# Side-chain swaps in a nanobody against mRNA interferase

The target is mRNA interferase: MRFHYGDVVWLDFDPSSSHEQCKRRPAVVVSNDSYNRYNNLVMVVPITSSREYPLHVNVGRIETEDGNLIQGWAEIEQLKSLDLEYRHATKAGQLGDEALERITNLVLGCLMNPTMRIERLA

The starting nanobody, numbered sequentially along its chain: EVQLVESGGGLVQPGRSLTLSCAASGFDIKYHGVGWYRQAPGKQRELVAAIGALNATYADSVKGRFTISRDNAKNSIYLQMNSLRPEDTALYYCAALRVTLTGAAMYWGQGTQVTVSS

Here is the predicted structure of the unmutated complex.
């Protein structure tokens, strides 16, 4: 298992294209480590140079391990389930805890109906 | 420390209006599902209204009469309650769903009493 919750990755969004000019784009891994260990598909949210919007989280500036800069907005509504190996994904860095929690809460808010009850076994 | 503090409850006559407020601290409501629940004596707590990033959802019994809103800059949510009826009498709770890296929980305020009576 190569990718973890909160990893920022570069990946090919169109790996079946014969065009060498297909841009690699940044994304954040939002599926948890247990899920990622047992699945070929990993859930990610793209990071773009978009505008403020209720479902967009400003990720700030992320200096990558290869010396590049990632900045922009995680677009929650663009959540995808992708095979990161097929997409030639490489780890660029790790998202900060605050931004990761904000993204996770917005994803949850899009998945759960307001009438759902959260119950714990005591 | 996460806190939700309700205010604005009281005794009102049927047909009147009341605005409830909830001030949140310890987290930024912008990123969370938040809402209002109520519990009348002898009944289970029920959803009244919830507001997410894009839209609001209402219980059928309050649609058209109640409006939820939020002010992210003040970290507060509101419930405008119009055309109040005796069956709206309940303890009203502000609530938020919050996920941290260590767990998830519904957080609740202490409640504010609304009594609709002649």
């Amino acid at each position: 298992m190569r990718f973890h919750y909160g990893d920022v990755v570069w990946l090919d969004f169109d790996p079946s294209s014969s065009h060498e000019q297909c841009k690699r784009r940044p994304a954040v891994v939002v599926s948890n480590d247990s899920y990622n260990r047992y699945n070929n598909l990993v859930m990610v949210v793209p990071i773009t140079s978009s505008r403020e919007y209720p479902l967009h989280v400003n990720v700030g500036r992320i200096e990558t391990e290869d010396g590049n800069l990632i900045q922009g907005w995680a677009e929650i509504e663009q959540l995808k389930s992708l095979d990161l190996e097929y997409r030639h994904a490489t780890k660029a860095g790790q998202l900060g805890d605050e931004a990761l929690e904000r993204i996770t809460n917005l994803v949850l808010g899009c998945l759960m109906n307001p009438t759902m009850r959260i119950e714990r076994l005591a | 420390e996460v806190q939700l503090v309700e205010s604005g409850g009281g005794l009102v006559q049927p047909g009147r209006s009341l605005t409830l407020s909830c001030a949140a601290s310890g987290f930024d409501i912008k990123y969370h599902g938040v809402g209002w629940y109520r519990q009348a004596p002898g009944k289970q707590r029920e959803l009244v209204a919830a507001i997410g990033a894009l839209n609001a959802t209402y219980a059928d019994s309050v649609k058209g009469r109640f409006t939820i809103s939020r002010d992210n800059a003040k970290n507060s949510i509101y419930l405008q309650m119009n055309s109040l009826r005796p069956e709206d009498t309940a303890l009203y709770y502000c609530a938020a769903l919050r996920v941290t890296l260590t767990g998830a929980a519904m957080y609740w305020g202490q409640g504010t009493q609304v009594t609709v009576s002649s």

All structures and outcomes here are computed predictions, not laboratory measurements.

## 1. L97Y

Is binding preserved, improved or reduced following L97Y?

Improved, the prediction says. In the binder's CDR3, Leu97 rests against the target's Leu108, Met112 and Ile118. Tyrosine keeps only the latter two, so the contacts alone do not explain the gain. This mutant becomes the current lead.

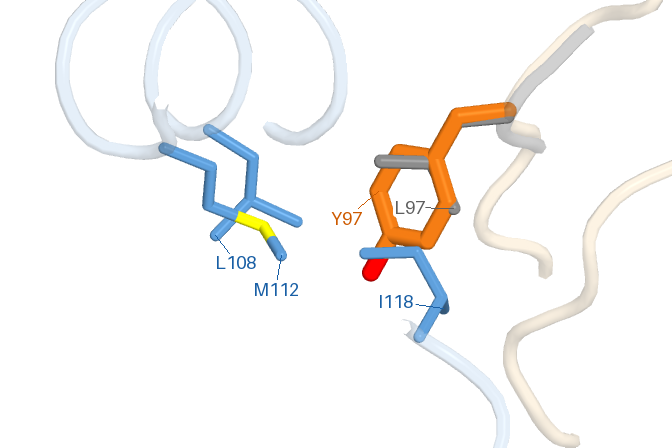
L97Y beside target Leu108, Met112 and Ile118, with the old side chain gray, the new one orange and target residues blue. Throughout, dashed lines are the polar contacts of just the one model drawn; the text follows the consensus of the predictions, so the two can differ.

## 2. Y31M+A53R

Does the nanobody bind better with Y31M+A53R?

No, it is predicted to do far worse. In the current lead, CDR1's Tyr31 lies against target Val57, Arg102 and Leu106, while CDR2's Ala53 meets target Pro54 and Leu55. The mutant cannot be placed reliably. Losing the ring, crowding a nonpolar patch with arginine, or both could be responsible.

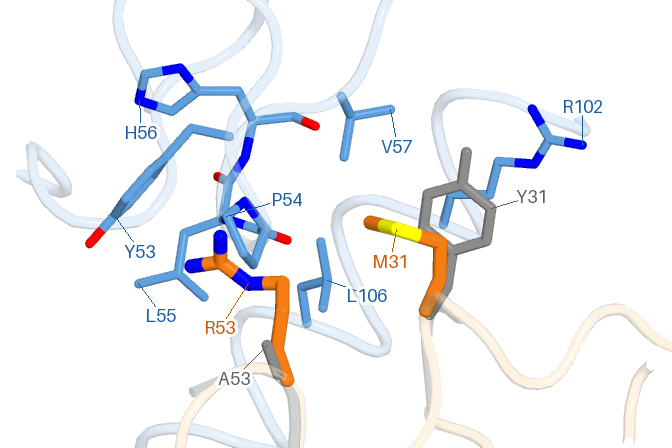
Y31M+A53R overlaid on the lead's pose, near target Pro54, Leu55, Val57, Arg102 and Leu106.

## 3. D28L+Y31L

If we swap in D28L+Y31L, does the binder hold on any differently?

Yes, its predicted hold is far weaker, with no dependable pose. Binder Asp28 only grazes target Arg102, whereas Tyr31 also covers target Val57 and Leu106. Leucine may be a poor substitute for a broad, flat ring, though the two swaps cannot be separated.

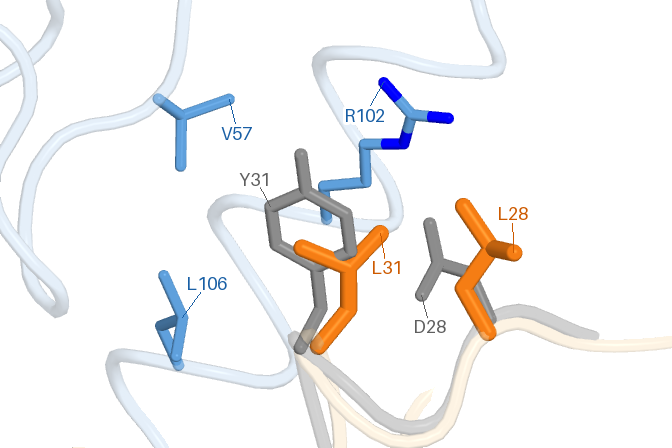
D28L+Y31L on the lead's pose, with target Val57, Arg102 and Leu106.

## 4. Y31H+V99L

If Y31H+V99L were made, would binding suffer?

Yes, predicted binding suffers severely, and the placement becomes uncertain. Histidine offers a smaller, more polar ring to Tyr31's largely nonpolar patch. Leucine adds bulk where binder Val99 touches target Leu108 and hydrogen-bonds through its backbone to target Asn105. Either change may contribute.

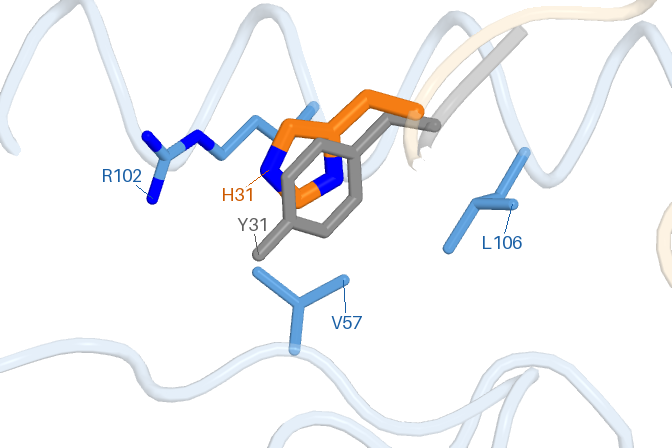
Y31H on the lead's pose, with target Val57, Arg102 and Leu106.

## 5. Y31R+L101I

Put plainly, does Y31R+L101I help or harm?

It harms predicted binding greatly, leaving no trustworthy pose. Arginine in place of binder Tyr31 would bring a positive charge near target Arg102, a plausible source of repulsion. The other swap reshapes binder Leu101, which leans on target Asp97, and may share the blame.

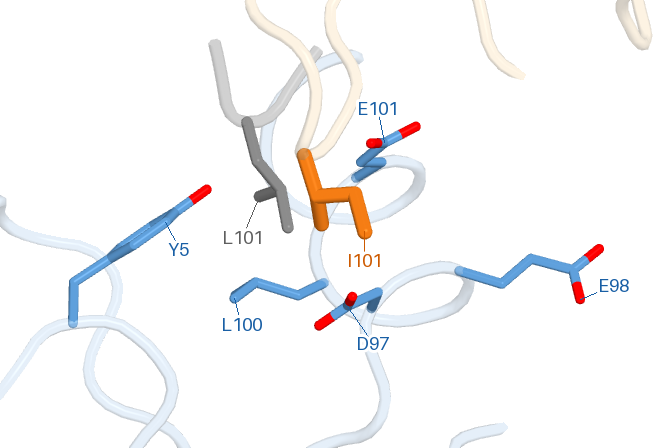
L101I on the lead's pose, near target Tyr5, Asp97, Leu100 and Glu101.

## 6. H32N+A56I

Is binding preserved, improved or reduced following H32N+A56I?

Sharply reduced in the prediction, with no reliable placement. Binder His32 both presses against and hydrogen-bonds to Asn105 on the target's helix, an arrangement asparagine may not reproduce. Binder Ala56 has no lasting target contact, but a bulky isoleucine could still disturb CDR2.

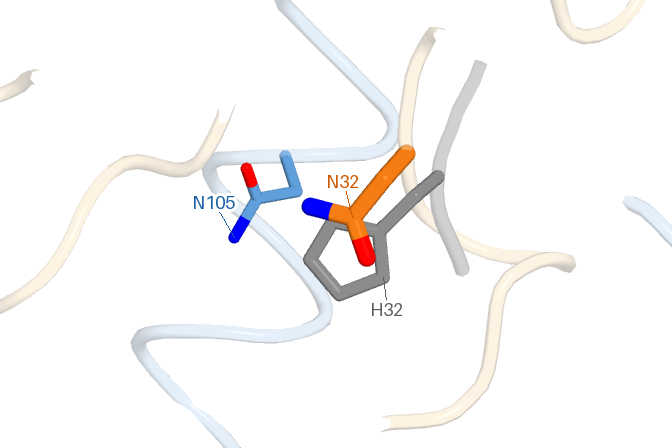
H32N beside target Asn105.

## 7. G33T+T100H

Does the nanobody bind better with G33T+T100H?

Yes, it is predicted to bind far better, and both swaps join L97Y in the current lead. Locally, little changes. Binder Thr33 brushes target Gly109, where glycine had no steady contact, and His100 skims target Glu101 as threonine did.

Elsewhere, the backbones of binder Tyr31 and Arg45 gain hydrogen bonds to those of target Leu106 and Ile118, respectively, and binder Tyr37 bonds to the backbone of target Thr115. Binder Tyr97 eases away from target Met112. The pair may help the whole nanobody seat better, but neither swap can claim that alone.

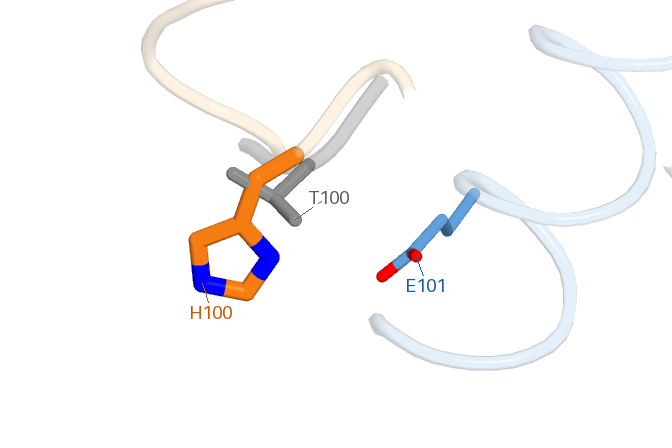
T100H beside target Glu101.

## 8. A53K+Y97T

If we swap in A53K+Y97T, does the binder hold on any differently?

Yes, its computed hold is much poorer, and no clear pose emerges. Lysine puts a long, charged chain where binder Ala53 fits against target Pro54. Binder Tyr97 only lightly touches target Asn105 and Met112, yet may fill space that threonine cannot. Either could account for the loss.

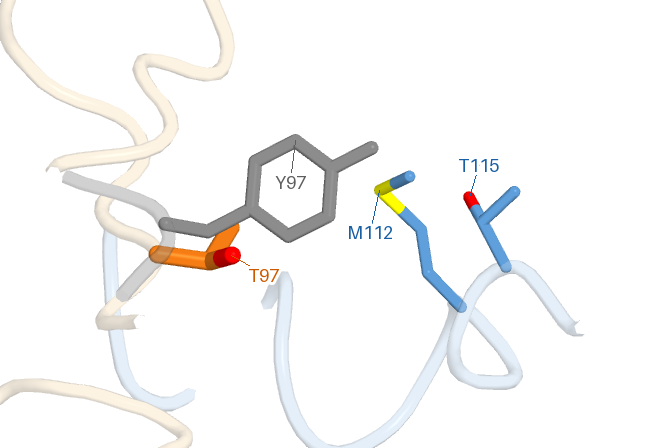
Y97T on the lead's pose, with target Met112 and Thr115.

## 9. A50I

If A50I were made, would binding suffer?

Yes, it is expected to. Like alanine, binder Ile50 sits against target Pro114, and Tyr97 regains target Met112. However, binder Tyr37 loses its hydrogen bond to target Thr115, and Arg45 loses both its backbone bond and its packing with target Ile118. The extra bulk probably nudges this target loop away from the framework.

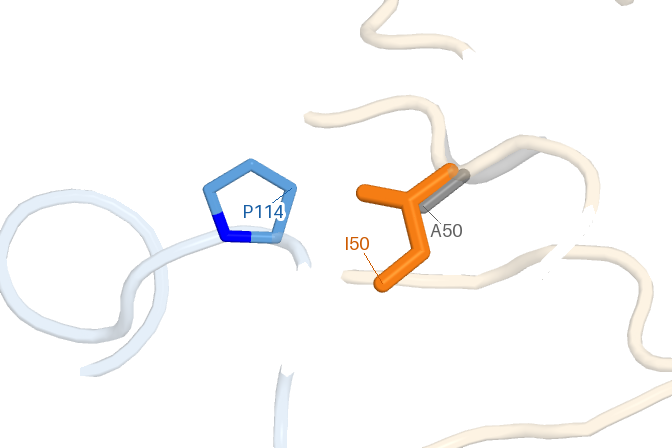
A50I beside target Pro114.

## 10. H100Y

In plain terms, does H100Y help or harm?

It harms predicted binding. Either ring makes only glancing contact with target Glu101, but the backbone hydrogen bond between binder Tyr31 and target Leu106 disappears. The cost seems indirect, since the local contacts do not explain it.

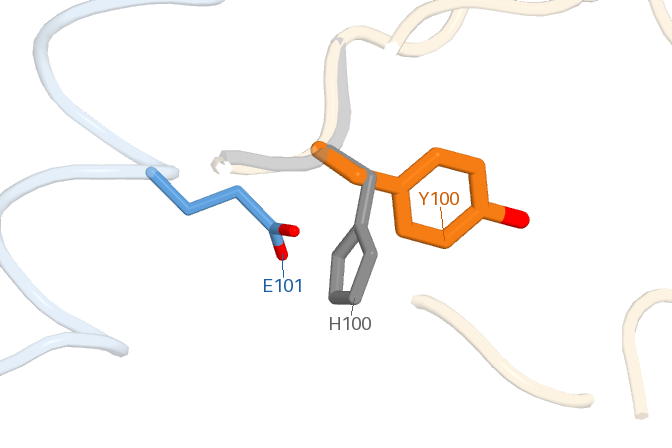
H100Y beside target Glu101.

## 11. V99W+L101H

Is binding preserved, improved or reduced following V99W+L101H?

Improved, by prediction, and both swaps enter the current lead. Binder Trp99 keeps valine's contacts with target Thr104 and Leu108 and its backbone bond to Asn105, while the larger side chain also reaches target Tyr5 and Glu101.

Binder His101 trades leucine's packing against target Tyr5, Asp97 and Leu100 for a hydrogen bond to target Glu101, whose carboxylate is a good acceptor. Binder Tyr97 also settles back onto target Met112. Broader coverage of the helix and the polar pairing may both help.

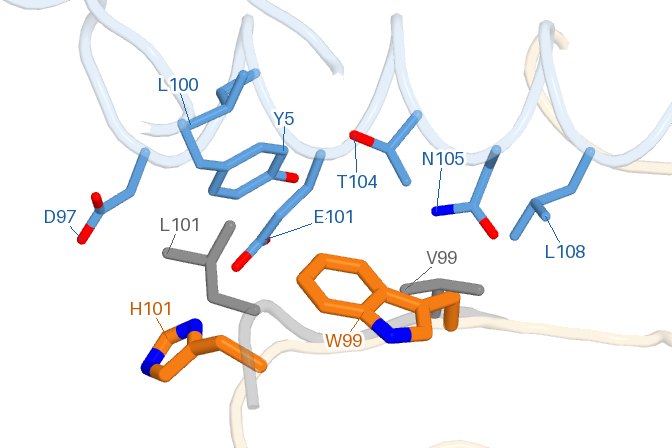
V99W+L101H among target Tyr5, Asp97, Leu100, Glu101, Thr104, Asn105 and Leu108.

## 12. Y31F

Does the nanobody bind better with Y31F?

No, predicted binding is about the same, so the current lead keeps Tyr31. Phenylalanine preserves the contacts with target Val57, Arg102 and Leu106, including the backbone bond to Leu106. This suggests that the ring does the work and the hydroxyl is dispensable.

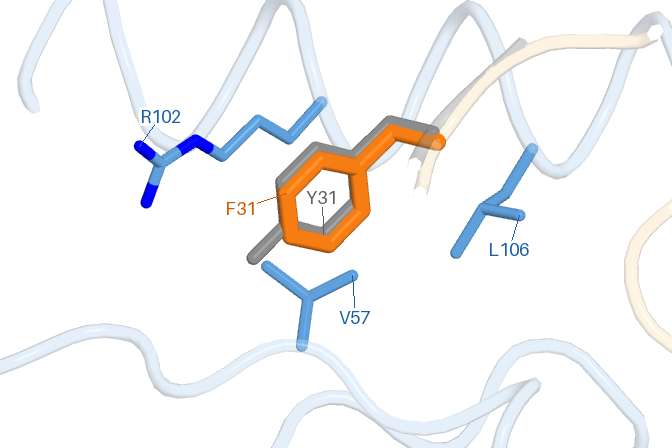
Y31F beside target Val57, Arg102 and Leu106.

## 13. T33V+R98S

If we swap in T33V+R98S, does the binder hold on any differently?

Yes, its modelled hold weakens. Binder Val33 meets target Gly109 more fully than threonine does, and Ser98, like arginine, hardly reaches target Asn105. Further away, binder Arg45 stops packing against target Ile118, and binder Leu54 leaves target Tyr53. These losses may explain the decline, but cannot be traced to one swap.

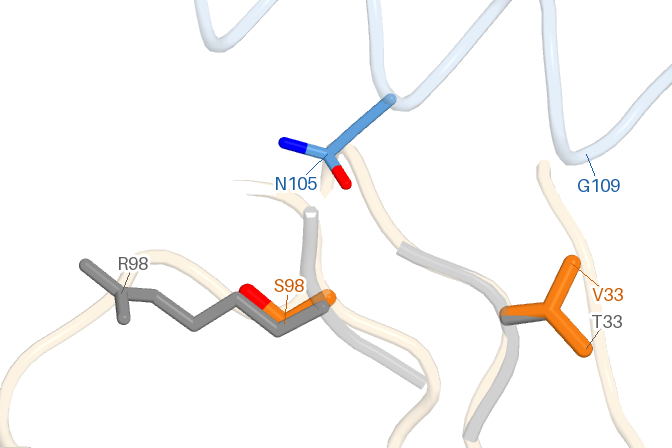
T33V+R98S beside target Asn105 and Gly109.

## 14. Y31I+R98Q

If Y31I+R98Q were made, would binding suffer?

Yes, the predicted loss is large, and the pose is unresolved. Isoleucine removes the binder's ring from target Val57, Arg102 and Leu106. That seems the likelier cause, as binder Arg98 merely brushes target Asn105, although glutamine's share remains unknown.

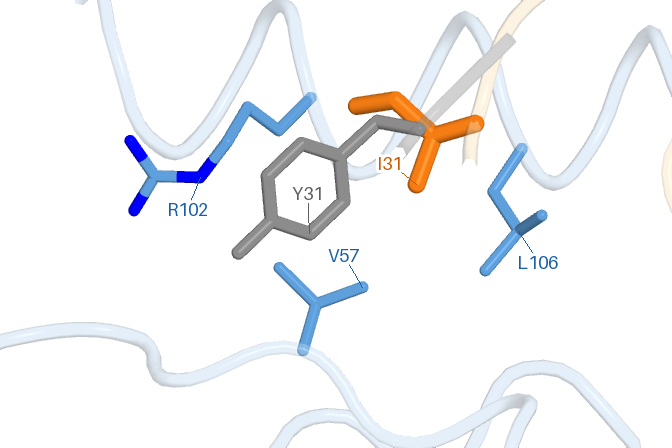
Y31I beside target Val57, Arg102 and Leu106.

## 15. W99Q

Simply put, does W99Q help or harm?

It harms predicted binding badly. Glutamine retains target Leu108 but gives up Tyr5, Glu101, Thr104 and the hydrogen bond to Asn105. The nanobody shifts, and its Tyr31, Tyr37 and Arg45 lose their bonds to the target's backbone. This lone swap suggests that tryptophan steadies the wider interface in a way a flexible, polar chain cannot.

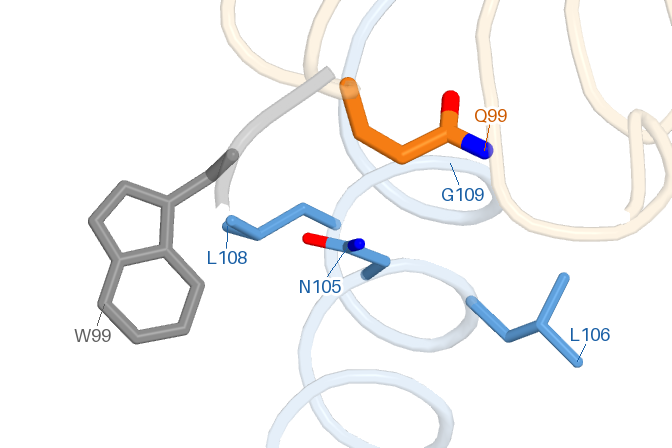
W99Q, with the old binder laid onto the new pose, near target Asn105, Leu106, Leu108 and Gly109.

## 16. L54F+W99Y

Is binding preserved, improved or reduced following L54F+W99Y?

Reduced, according to the prediction. Binder Phe54 keeps leucine's contacts with target Pro54 and Leu55 but misses Tyr53. Binder Tyr99 holds target Thr104, Asn105 and Leu108 but, perhaps because it is smaller than tryptophan, loses Tyr5 and Glu101. Either loss could matter, despite a new bond from the backbone of binder His101 to target Glu101.

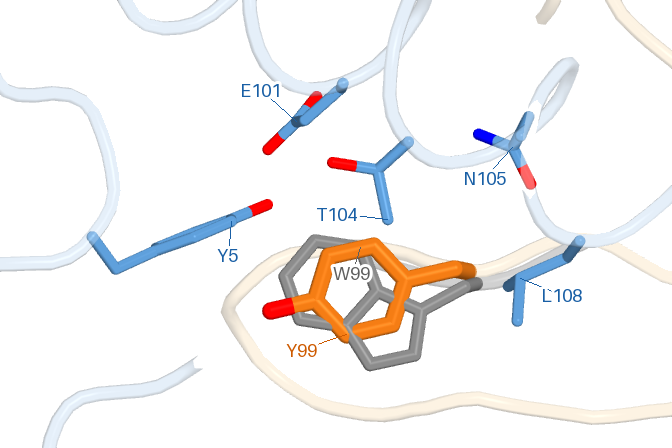
W99Y among target Tyr5, Glu101, Thr104, Asn105 and Leu108.

## 17. Y97F

Does the nanobody bind better with Y97F?

No, computed binding is much the same, and the current lead keeps Tyr97. Both rings lie against target Met112, a natural partner for an aromatic face, so the hydroxyl appears to add little.

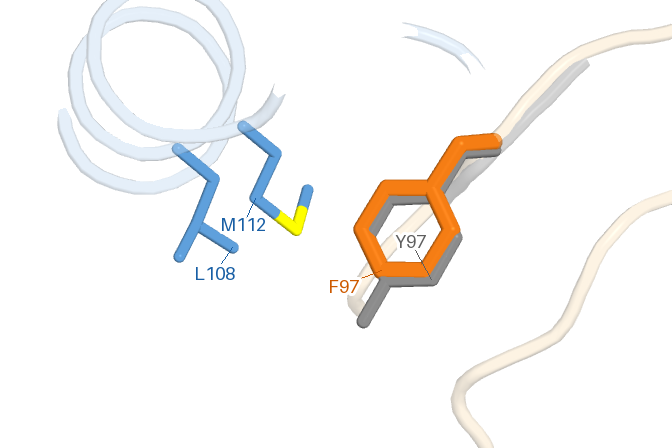
Y97F beside target Leu108 and Met112.

## What does this target want from a binder?

The best design is mutant 11, which carries G33T+L97Y+V99W+T100H+L101H. It is predicted to bind far better than the start, with a confidently modelled interface.

Its sequence: EVQLVESGGGLVQPGRSLTLSCAASGFDIKYHTVGWYRQAPGKQRELVAAIGALNATYADSVKGRFTISRDNAKNSIYLQMNSLRPEDTALYYCAAYRWHHTGAAMYWGQGTQVTVSS

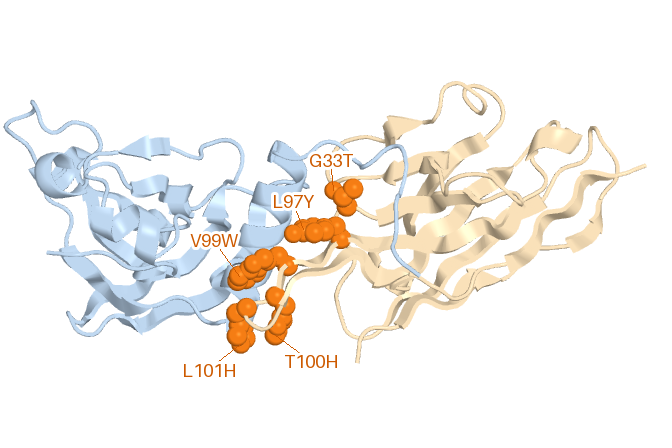
The final complex, with the target pale blue, the binder pale orange and side chains that differ from the start as orange spheres.

The predictions favor aromatic side chains along the target's helix and just beyond it. Binder position 99 does best with tryptophan, spanning target Tyr5, Glu101, Thr104 and Leu108. Tyrosine or phenylalanine suits position 31, against target Val57, Arg102 and Leu106, and position 97, against target Met112. Around these rings, binder His32 and His101 hydrogen-bond to target Asn105 and Glu101, and binder Lys30 forms a salt bridge with target Glu52. Binder Thr33 and His100 are favored as a pair.

The framework also carries part of the interface. Its Tyr37, Arg45 and Leu47 bond to the target's backbone from Thr115 to Ile118, and its Glu46 pairs with target Arg117. A small Ala50 in the binder seems to leave room for that loop, while binder Ala53 and Leu54 give target Pro54 and Leu55 nonpolar partners.

Single swaps argue against isoleucine at binder position 50, glutamine at 99 and tyrosine at 100. The predictions also disfavor giving up the phenyl ring at 31, replacing His32 or putting a long, positive side chain at 53, though that evidence comes only from paired swaps.